Nanobody variants against a Mesomycoplasma RimP domain protein

The target was the ribosome maturation factor RimP N-terminal domain-containing protein from Mesomycoplasma.

Target sequence: MDLIEQLKNEFKQILSINFVQENGLNYLRIVTDYRSLKEVEKISIEISDFIDKIETNEKNFILEVLSRGQEFQND

Starting nanobody, numbered sequentially rather than by an antibody scheme: QLQLVESGGGLVQAGGSLRLSCTASGSNYSMGWFRQGPGKEREFVAVIFRGDGDTYYVDSVKGRFTISRDNAKNTLYLQMNSLKSEDTAVYYCAAGFGEYGVHFLYWGKGTRVTVSS

Backbone model:
Amino acid sequence: MDLIEQLKNEFKQILSINFVQENGLNYLRIVTDYRSLKEVEKISIEISDFIDKIETNEKNFILEVLSRGQEFQND
Amino acid sequence: QLQLVESGGGLVQAGGSLRLSCTASGSNYSMGWFRQGPGKEREFVAVIFRGDGDTYYVDSVKGRFTISRDNAKNTLYLQMNSLKSEDTAVYYCAAGFGEYGVHFLYWGKGTRVTVSS
């Protein structure tokens, strides 16, 4: 099961999840249903910990976790 | 929690060099540099991953900037050579967890770099 499928299975708050390459670096961009910065920060830590515990071929990317709507804003 | 303190910013002429430092209060993080120029959004500059120490750079600084760290001193460096006016920005040190992907949780207050022509 690939990384994206495993994350979707583990974290039901994920609305969308994609790898995006920008400015020379790869991002794993995750949009969540959370609305507060504290909740987004908390799930970001949990996602990062989960990724570290599973076997994956994906490495050396920036994990970017956003709330719904922030993917269109400059916060 | 983790404290990051940048230093080494200043005024430098185009073509010159400057070395930034960032002292961390702890170890075992992936660390990086971001910058925010006047009227611009903060942008990625460089990262060094804690696992195998791989480094990555934004295209505009490749060949001119070098990220490195001294684990004994918990200090991150950014050697900036061949500086251009477009490198003028506040430079932020950042750190985060993750063996495979890093979420940058901790940020310094920044150090200002001004490149004059």
């Amino acid at each position: 099961m690939d990384l994206i499928e495993q994350l979707k299975n583990e974290f039901k708050q994920i609305l969308s999840i994609n790898f995006v390459q920008e400015n020379g670096l790869n991002y794993l961009r995750i949009v969540t249903d959370y609305r507060s910065l504290k909740e987004v920060e908390k799930i970001s830590i949990e996602i990062s910990d989960f990724i570290d515990k599973i076997e994956t071929n994906e490495k050396n990317f920036i994990l970017e976790v956003l709330s719904r709507g922030q993917e269109f804003q400059n916060d | 929690q983790l404290q990051l303190v940048e230093s080494g910013g200043g005024l430098v002429q185009a073509g010159g060099s400057l070395r930034l430092s960032c002292t961390a209060s702890g170890s075992n993080y992936s660390m990086g540099w971001f910058r925010q120029g006047p009227g611009k959004e903060r942008e990625f500059v460089a990262v060094i991953f804690r696992g195998d120490g791989d480094t990555y750079y934004v295209d505009s600084v490749k060949g001119r900037f070098t990220i490195s760290r001294d684990n004994a001193k918990n200090t991150l460096y950014l050697q900036m050579n061949s500086l251009k006016s477009e490198d003028t920005a506040v430079y932020y040190c950042a750190a985060g967890f993750g063996e495979y992907g890093v979420h940058f949780l901790y940020w310094g207050k920044g150090t200002r770099v001004t490149v004059s022509s």

All structures and effects described here were predicted rather than measured, and real binding may differ.

1. The first trial made the swap D54N in the binder's CDR2 loop, where the aspartate hydrogen-bonded to target N60. Predicted affinity was essentially unchanged, and the starting sequence remained the working design. The asparagine only grazed N60, suggesting that the bond was worth little here or that removing the charge offset its loss.

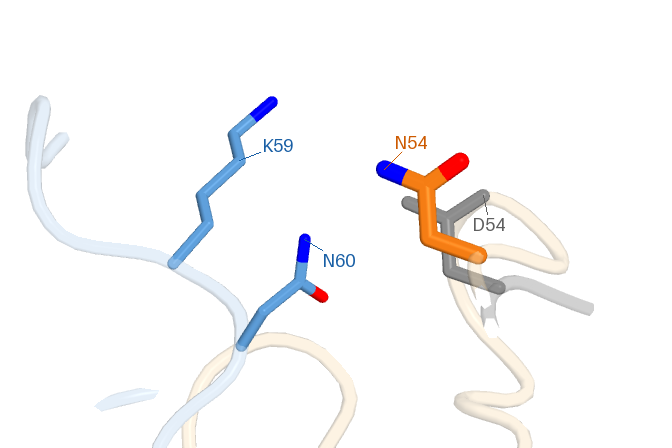
D54N beside target K59 and N60, with the old side chain in gray, the new one in orange and target residues in blue. These views use one predicted model apiece and draw its polar contacts as dashes; a bond that most other predictions lack is treated as absent in the text.

2. Y100N replaced a CDR3 tyrosine that lay against target I51, D52, T56 and K59 and made backbone hydrogen bonds with target N60 and F61. The swap was predicted to be harmless but brought no gain and was not kept. Asparagine retained the backbone bonds and the K59 contact, so the ring's wider packing seemed dispensable in this design.

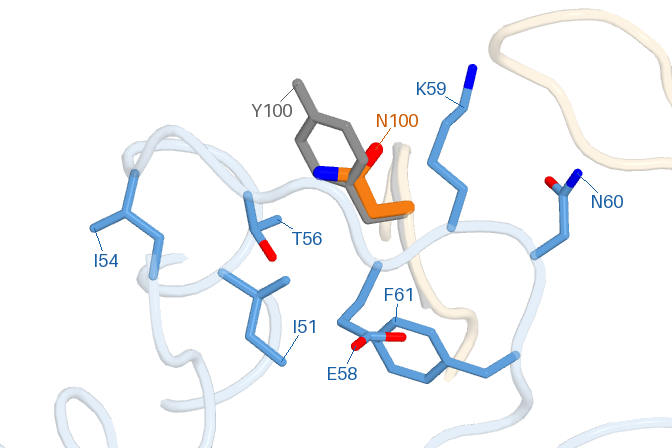
Y100N among target I51, T56, K59, N60 and F61.

3. V102Q altered a CDR3 valine whose backbone paired with target F61 and L63 while its side chain rested on target I62. The variant was a poorer predicted binder. It could not be placed reliably on the target, perhaps because a longer, polar side chain suited the nonpolar I62 surface badly.

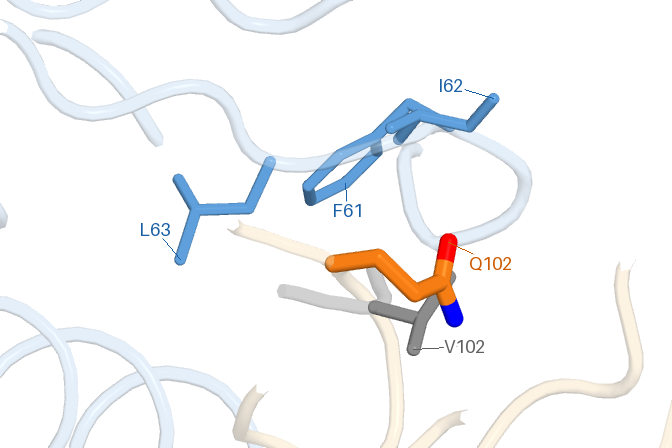
V102Q alongside target F61, I62 and L63.

4. One position along, H103I replaced a histidine that touched target S44, on a helix, and L63, on a strand. The variant performed on a par with the working design in silico and was set aside. Isoleucine kept both contacts and also reached target V65, suggesting that the site tolerated an aliphatic side chain.

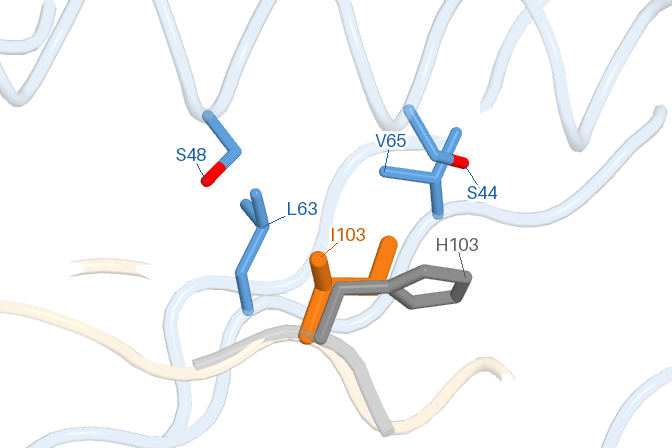
H103I with target S44, S48, L63 and V65.

5. V102M put methionine in place of the binder valine resting on target I62. Predicted affinity was lower, and no dependable bound arrangement emerged. Hydrophobicity alone was apparently insufficient: methionine is long and flexible, whereas valine's compact, beta-branched shape favors the extended backbone needed for strand pairing.

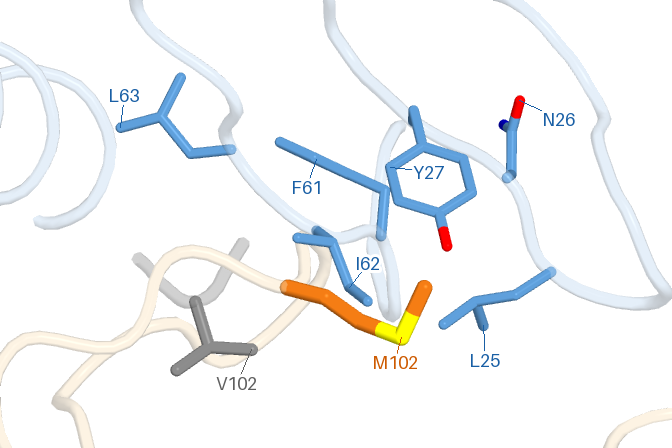
V102M, laid onto the earlier design's pose, near target L25, Y27, F61, I62 and L63.

6. F49Y added a hydroxyl to a CDR2 ring that sat against target N60 and F61. This swap was expected to reduce affinity. The variant's position on the target was uncertain, but the hydroxyl may have lacked either room or a hydrogen-bond partner.

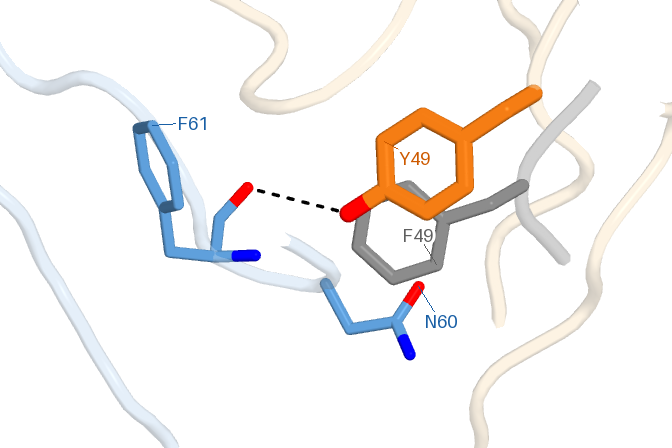
F49Y next to target N60 and F61.

7. F104H changed a CDR3 phenylalanine that, like binder V102, leaned on target I62. The variant underperformed in silico, with a binding mode too uncertain to interpret. A smaller, more polar ring probably made a worse cover for the isoleucine.

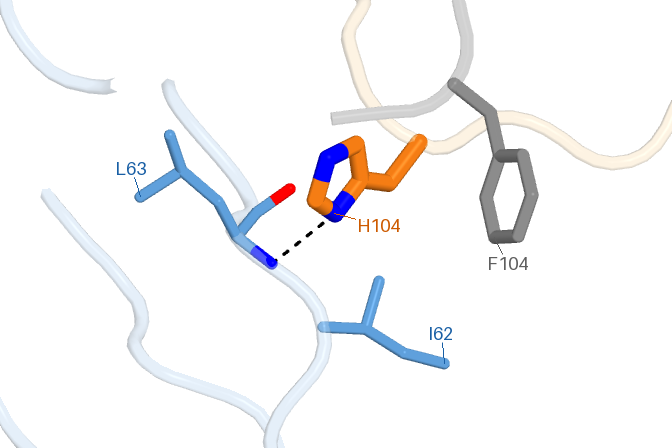
F104H beside target I62 and L63.

8. V102G removed the binder side chain that met target I62, at the point where CDR3 paired with target F61 and L63. The swap was predicted to be harmful, and the complex could not be modelled with confidence. Glycine can form the same backbone bonds in principle, but it offers no side-chain packing and may have loosened the loop.

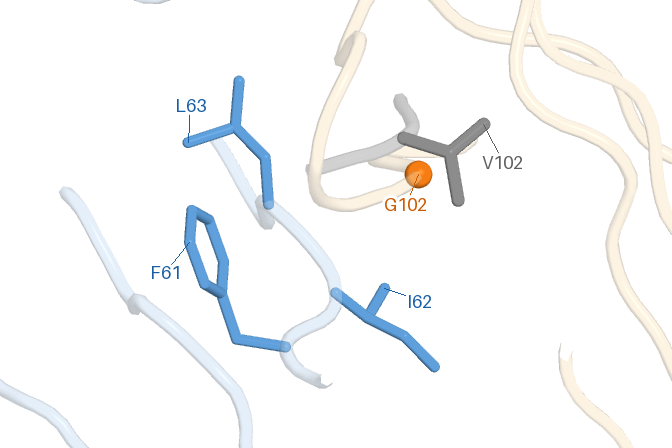
V102G with target F61, I62 and L63.

9. G101H introduced a side chain at a CDR3 glycine that had only brushed target S48 and F61. Predicted affinity was much higher, and the variant became the working design. The histidine hydrogen-bonded to target S48 and nestled against S48, I51, F61 and L63. It probably filled a vacant space between helix and strand, matching a mostly nonpolar lining with its ring and the serine with a ring nitrogen. Binder Y100 meanwhile lost its contacts with target I51, D52 and T56, a cost that the new interactions appeared to outweigh.

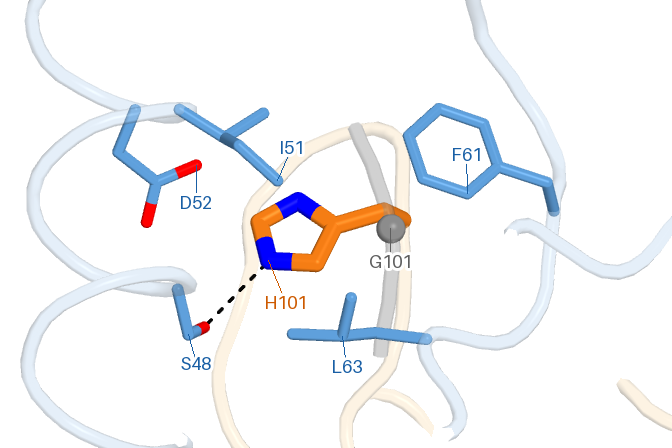
G101H amid target S48, I51, D52, F61 and L63.

10. D54N was tried again, now alongside binder H101, with the aspartate still hydrogen-bonded to target N60. This time the swap was expected to enhance affinity greatly, and it was carried forward. The asparagine held the bond to N60, while binder D52 lost its salt bridge to target K59. A neutral amide may be cheaper to shield from water than a carboxylate, with a net benefit only when the bond survives, as it had not in trial 1. The contacts did not account for the size of the gain.

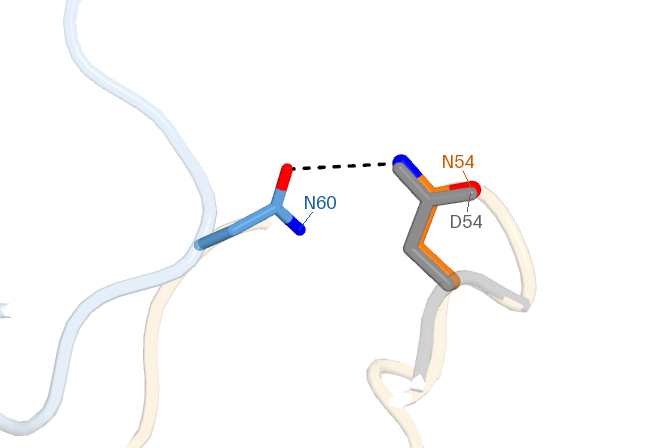
D54N and target N60.

11. In the working design, now G101H+D54N, Y100R replaced a tyrosine that touched target K59 and made a backbone hydrogen bond with target N60. The result was a far poorer predicted binder. Arginine kept both interactions and added hydrogen bonds to the backbone of target I51, I54 and T56, while binder H103 gained one to target S44. These additions did not explain the decline; losing the ring or placing a positive charge beside K59 may have outweighed them.

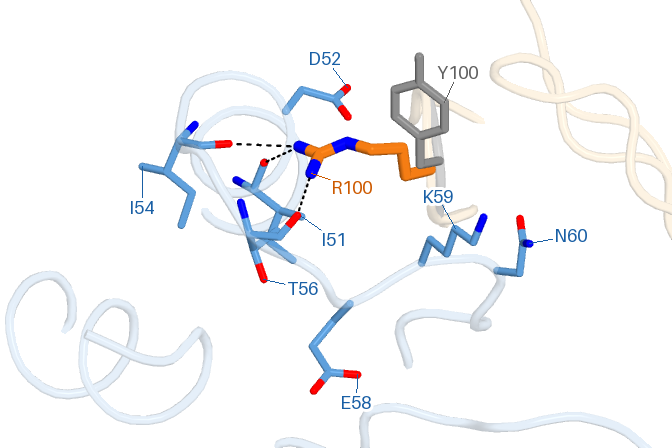
Y100R among target I51, I54, T56, K59 and N60.

12. Y100E put a negative charge where the binder's tyrosine had lain against target K59. Predicted affinity was much lower. Glutamate preserved that contact and the backbone bond to target N60, but formed no salt bridge. Elsewhere, binder E99 gained packing with target D52, and binder H103 a hydrogen bond to the backbone of target L63. With both charges faring badly, the missing ring became the likelier cause.

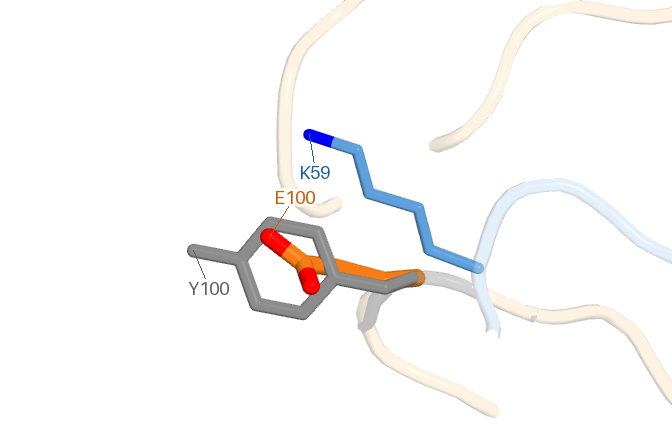
Y100E next to target K59.

13. V102F brought an aromatic ring to the binder position where valine touched target I62 and paired with F61 and L63. The swap was predicted to be very harmful, and it left no trustworthy model of the complex. The ring was plausibly too bulky for the paired backbones to stay close. Together with the glutamine, methionine and glycine trials, this pointed to a need for a compact, branched, nonpolar residue.

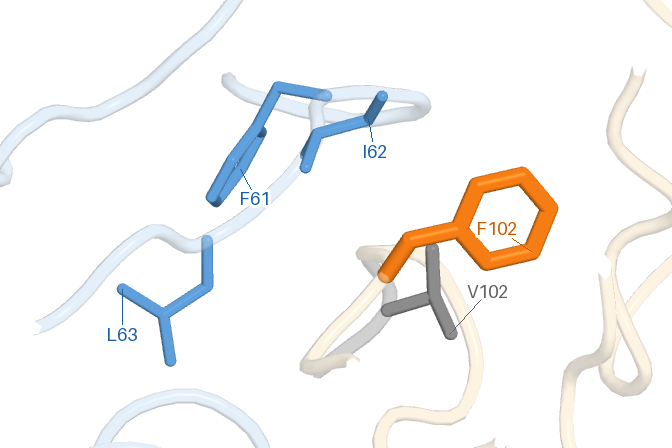
V102F alongside target F61, I62 and L63.

14. Y100Q exchanged the binder tyrosine on target K59 for an uncharged amide. The variant underperformed the working design by a wide margin in silico. The K59 contact and the backbone bond to target N60 both persisted, so the contacts offered no explanation, though charge was evidently not required for the loss.

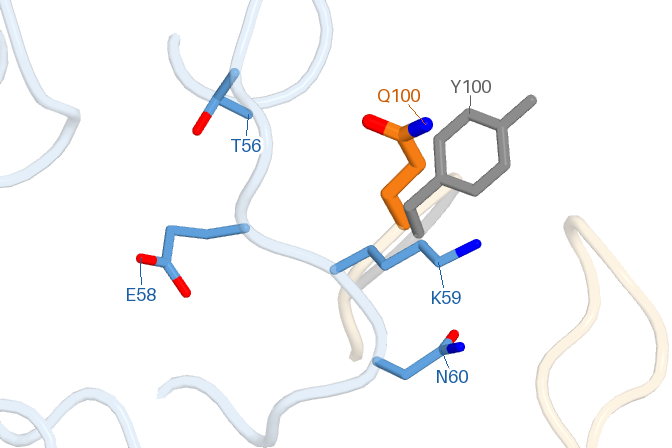
Y100Q with target T56, E58, K59 and N60.

15. E99R reversed the charge of a CDR3 glutamate whose backbone hydrogen-bonded to target D52 and whose side chain lay near that same acidic residue. Predicted affinity stayed about level, and the swap was not adopted. Arginine kept the bond and settled against D52. Relieving the apparent repulsion achieved little, possibly because water already screened the charges.

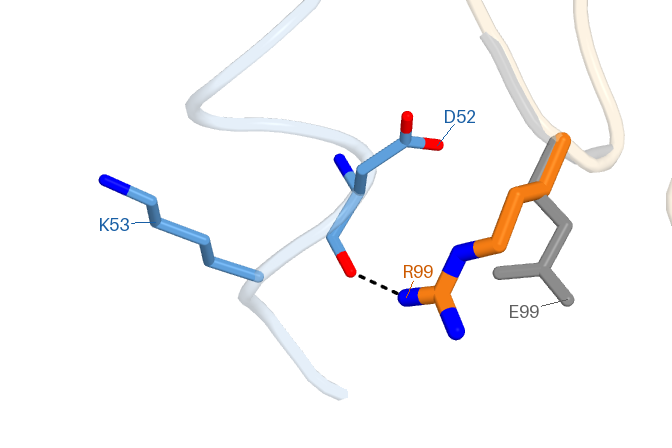
E99R near target D52 and K53.

16. Y100V placed a small hydrophobic residue where the binder's tyrosine met target K59. It was expected to reduce affinity sharply. Valine kept the backbone bond to target N60 and touched both K59 and F61. Binder E99 and H103 gained contacts with target D52 and S48 respectively, but binder L105 lost target I45, hinting at a shift in CDR3. The tyrosine may have helped hold the loop in shape once H101 and N54 were present, which would fit asparagine having been tolerated before they were added.

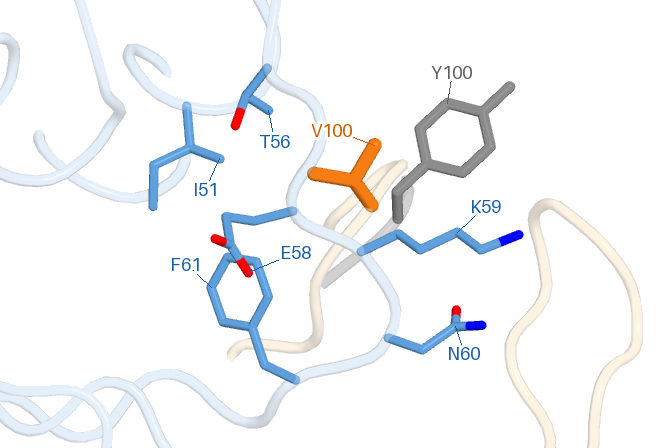
Y100V among target I51, T56, K59, N60 and F61.

17. H103V shortened the binder side chain lying between target S44 and L63. The variant was a better predicted binder and became the working design. Valine touched only L63, so added contact did not explain the gain. Its preference for an extended backbone may have steadied the adjacent strand pairing. Isoleucine shares that preference and had been neutral in trial 4, a difference that could reflect its greater size or the earlier background.

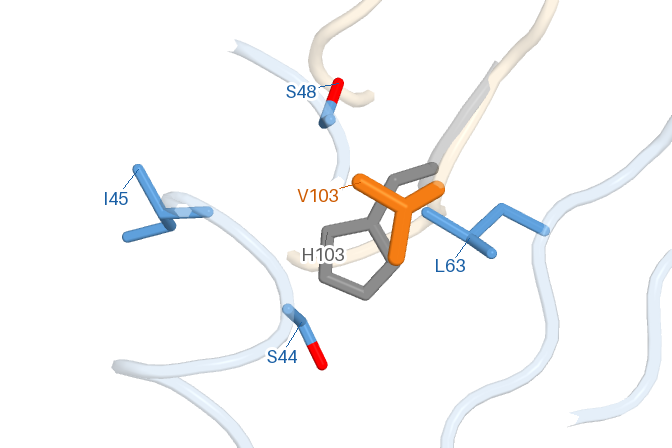
H103V with target S44, I45, S48 and L63.

18. E99K substituted lysine for the binder glutamate that sat close to target D52 and bonded to it through the backbone. The swap was predicted to be neither helpful nor harmful, and the working design stood. Lysine retained the hydrogen bond, as arginine had, suggesting that the backbone mattered more here than the charge.

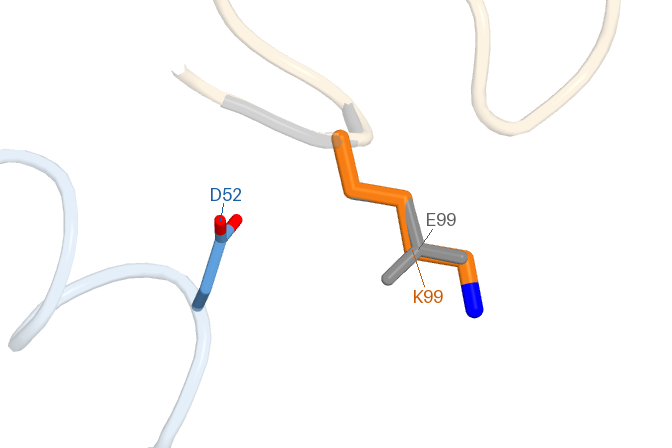
E99K beside target D52.

The best design overall was G101H+D54N+H103V. It was a far better predicted binder than the starting nanobody, and its interface was modelled with confidence.

Final sequence: QLQLVESGGGLVQAGGSLRLSCTASGSNYSMGWFRQGPGKEREFVAVIFRGDGNTYYVDSVKGRFTISRDNAKNTLYLQMNSLKSEDTAVYYCAAGFGEYHVVFLYWGKGTRVTVSS

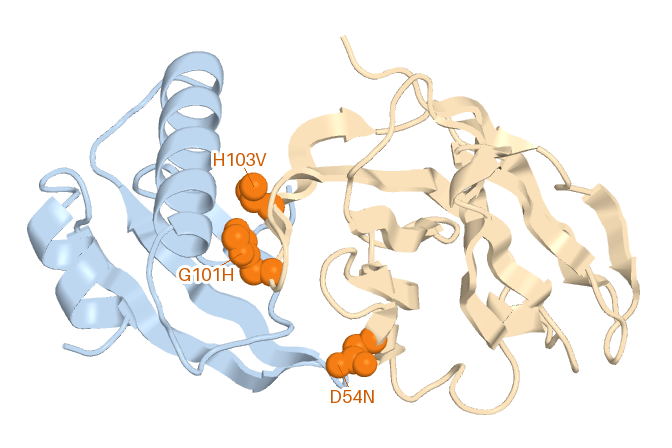
The whole final complex, with the target in pale blue, the binder in pale orange and the side chains from G101H+D54N+H103V as orange spheres.

The predictions favored a CDR3 that ran along target N60 to L63, paired backbone to backbone through binder positions 100 and 102. On the side toward the target's helix, they favored histidine at 101, which bonded to target S48 and occupied the space by I51, F61 and L63, and a small branched valine at 103 against L63. On the other side, target I62 was best covered by the nonpolar V102 and F104, joined by the binder's framework F44. Tyrosine was preferred at 100, against target K59, once H101 and N54 were in place, while position 99 accepted either charge.

Around this core, the predictions favored phenylalanine at binder 49 against target N60 and F61 and, in the presence of H101, a neutral asparagine at 54, which joined binder D52 and Y56 in hydrogen bonding to N60. Binder F44, V47 and Y56 also covered target L25, and binder F97 and L105 covered target I45, although no trial varied those positions. The swaps to avoid, by these predictions, were glycine or a longer or bulkier side chain at 102, more polar rings at 49 and 104, and replacing Y100 in the improved design, even with a residue that made more hydrogen bonds.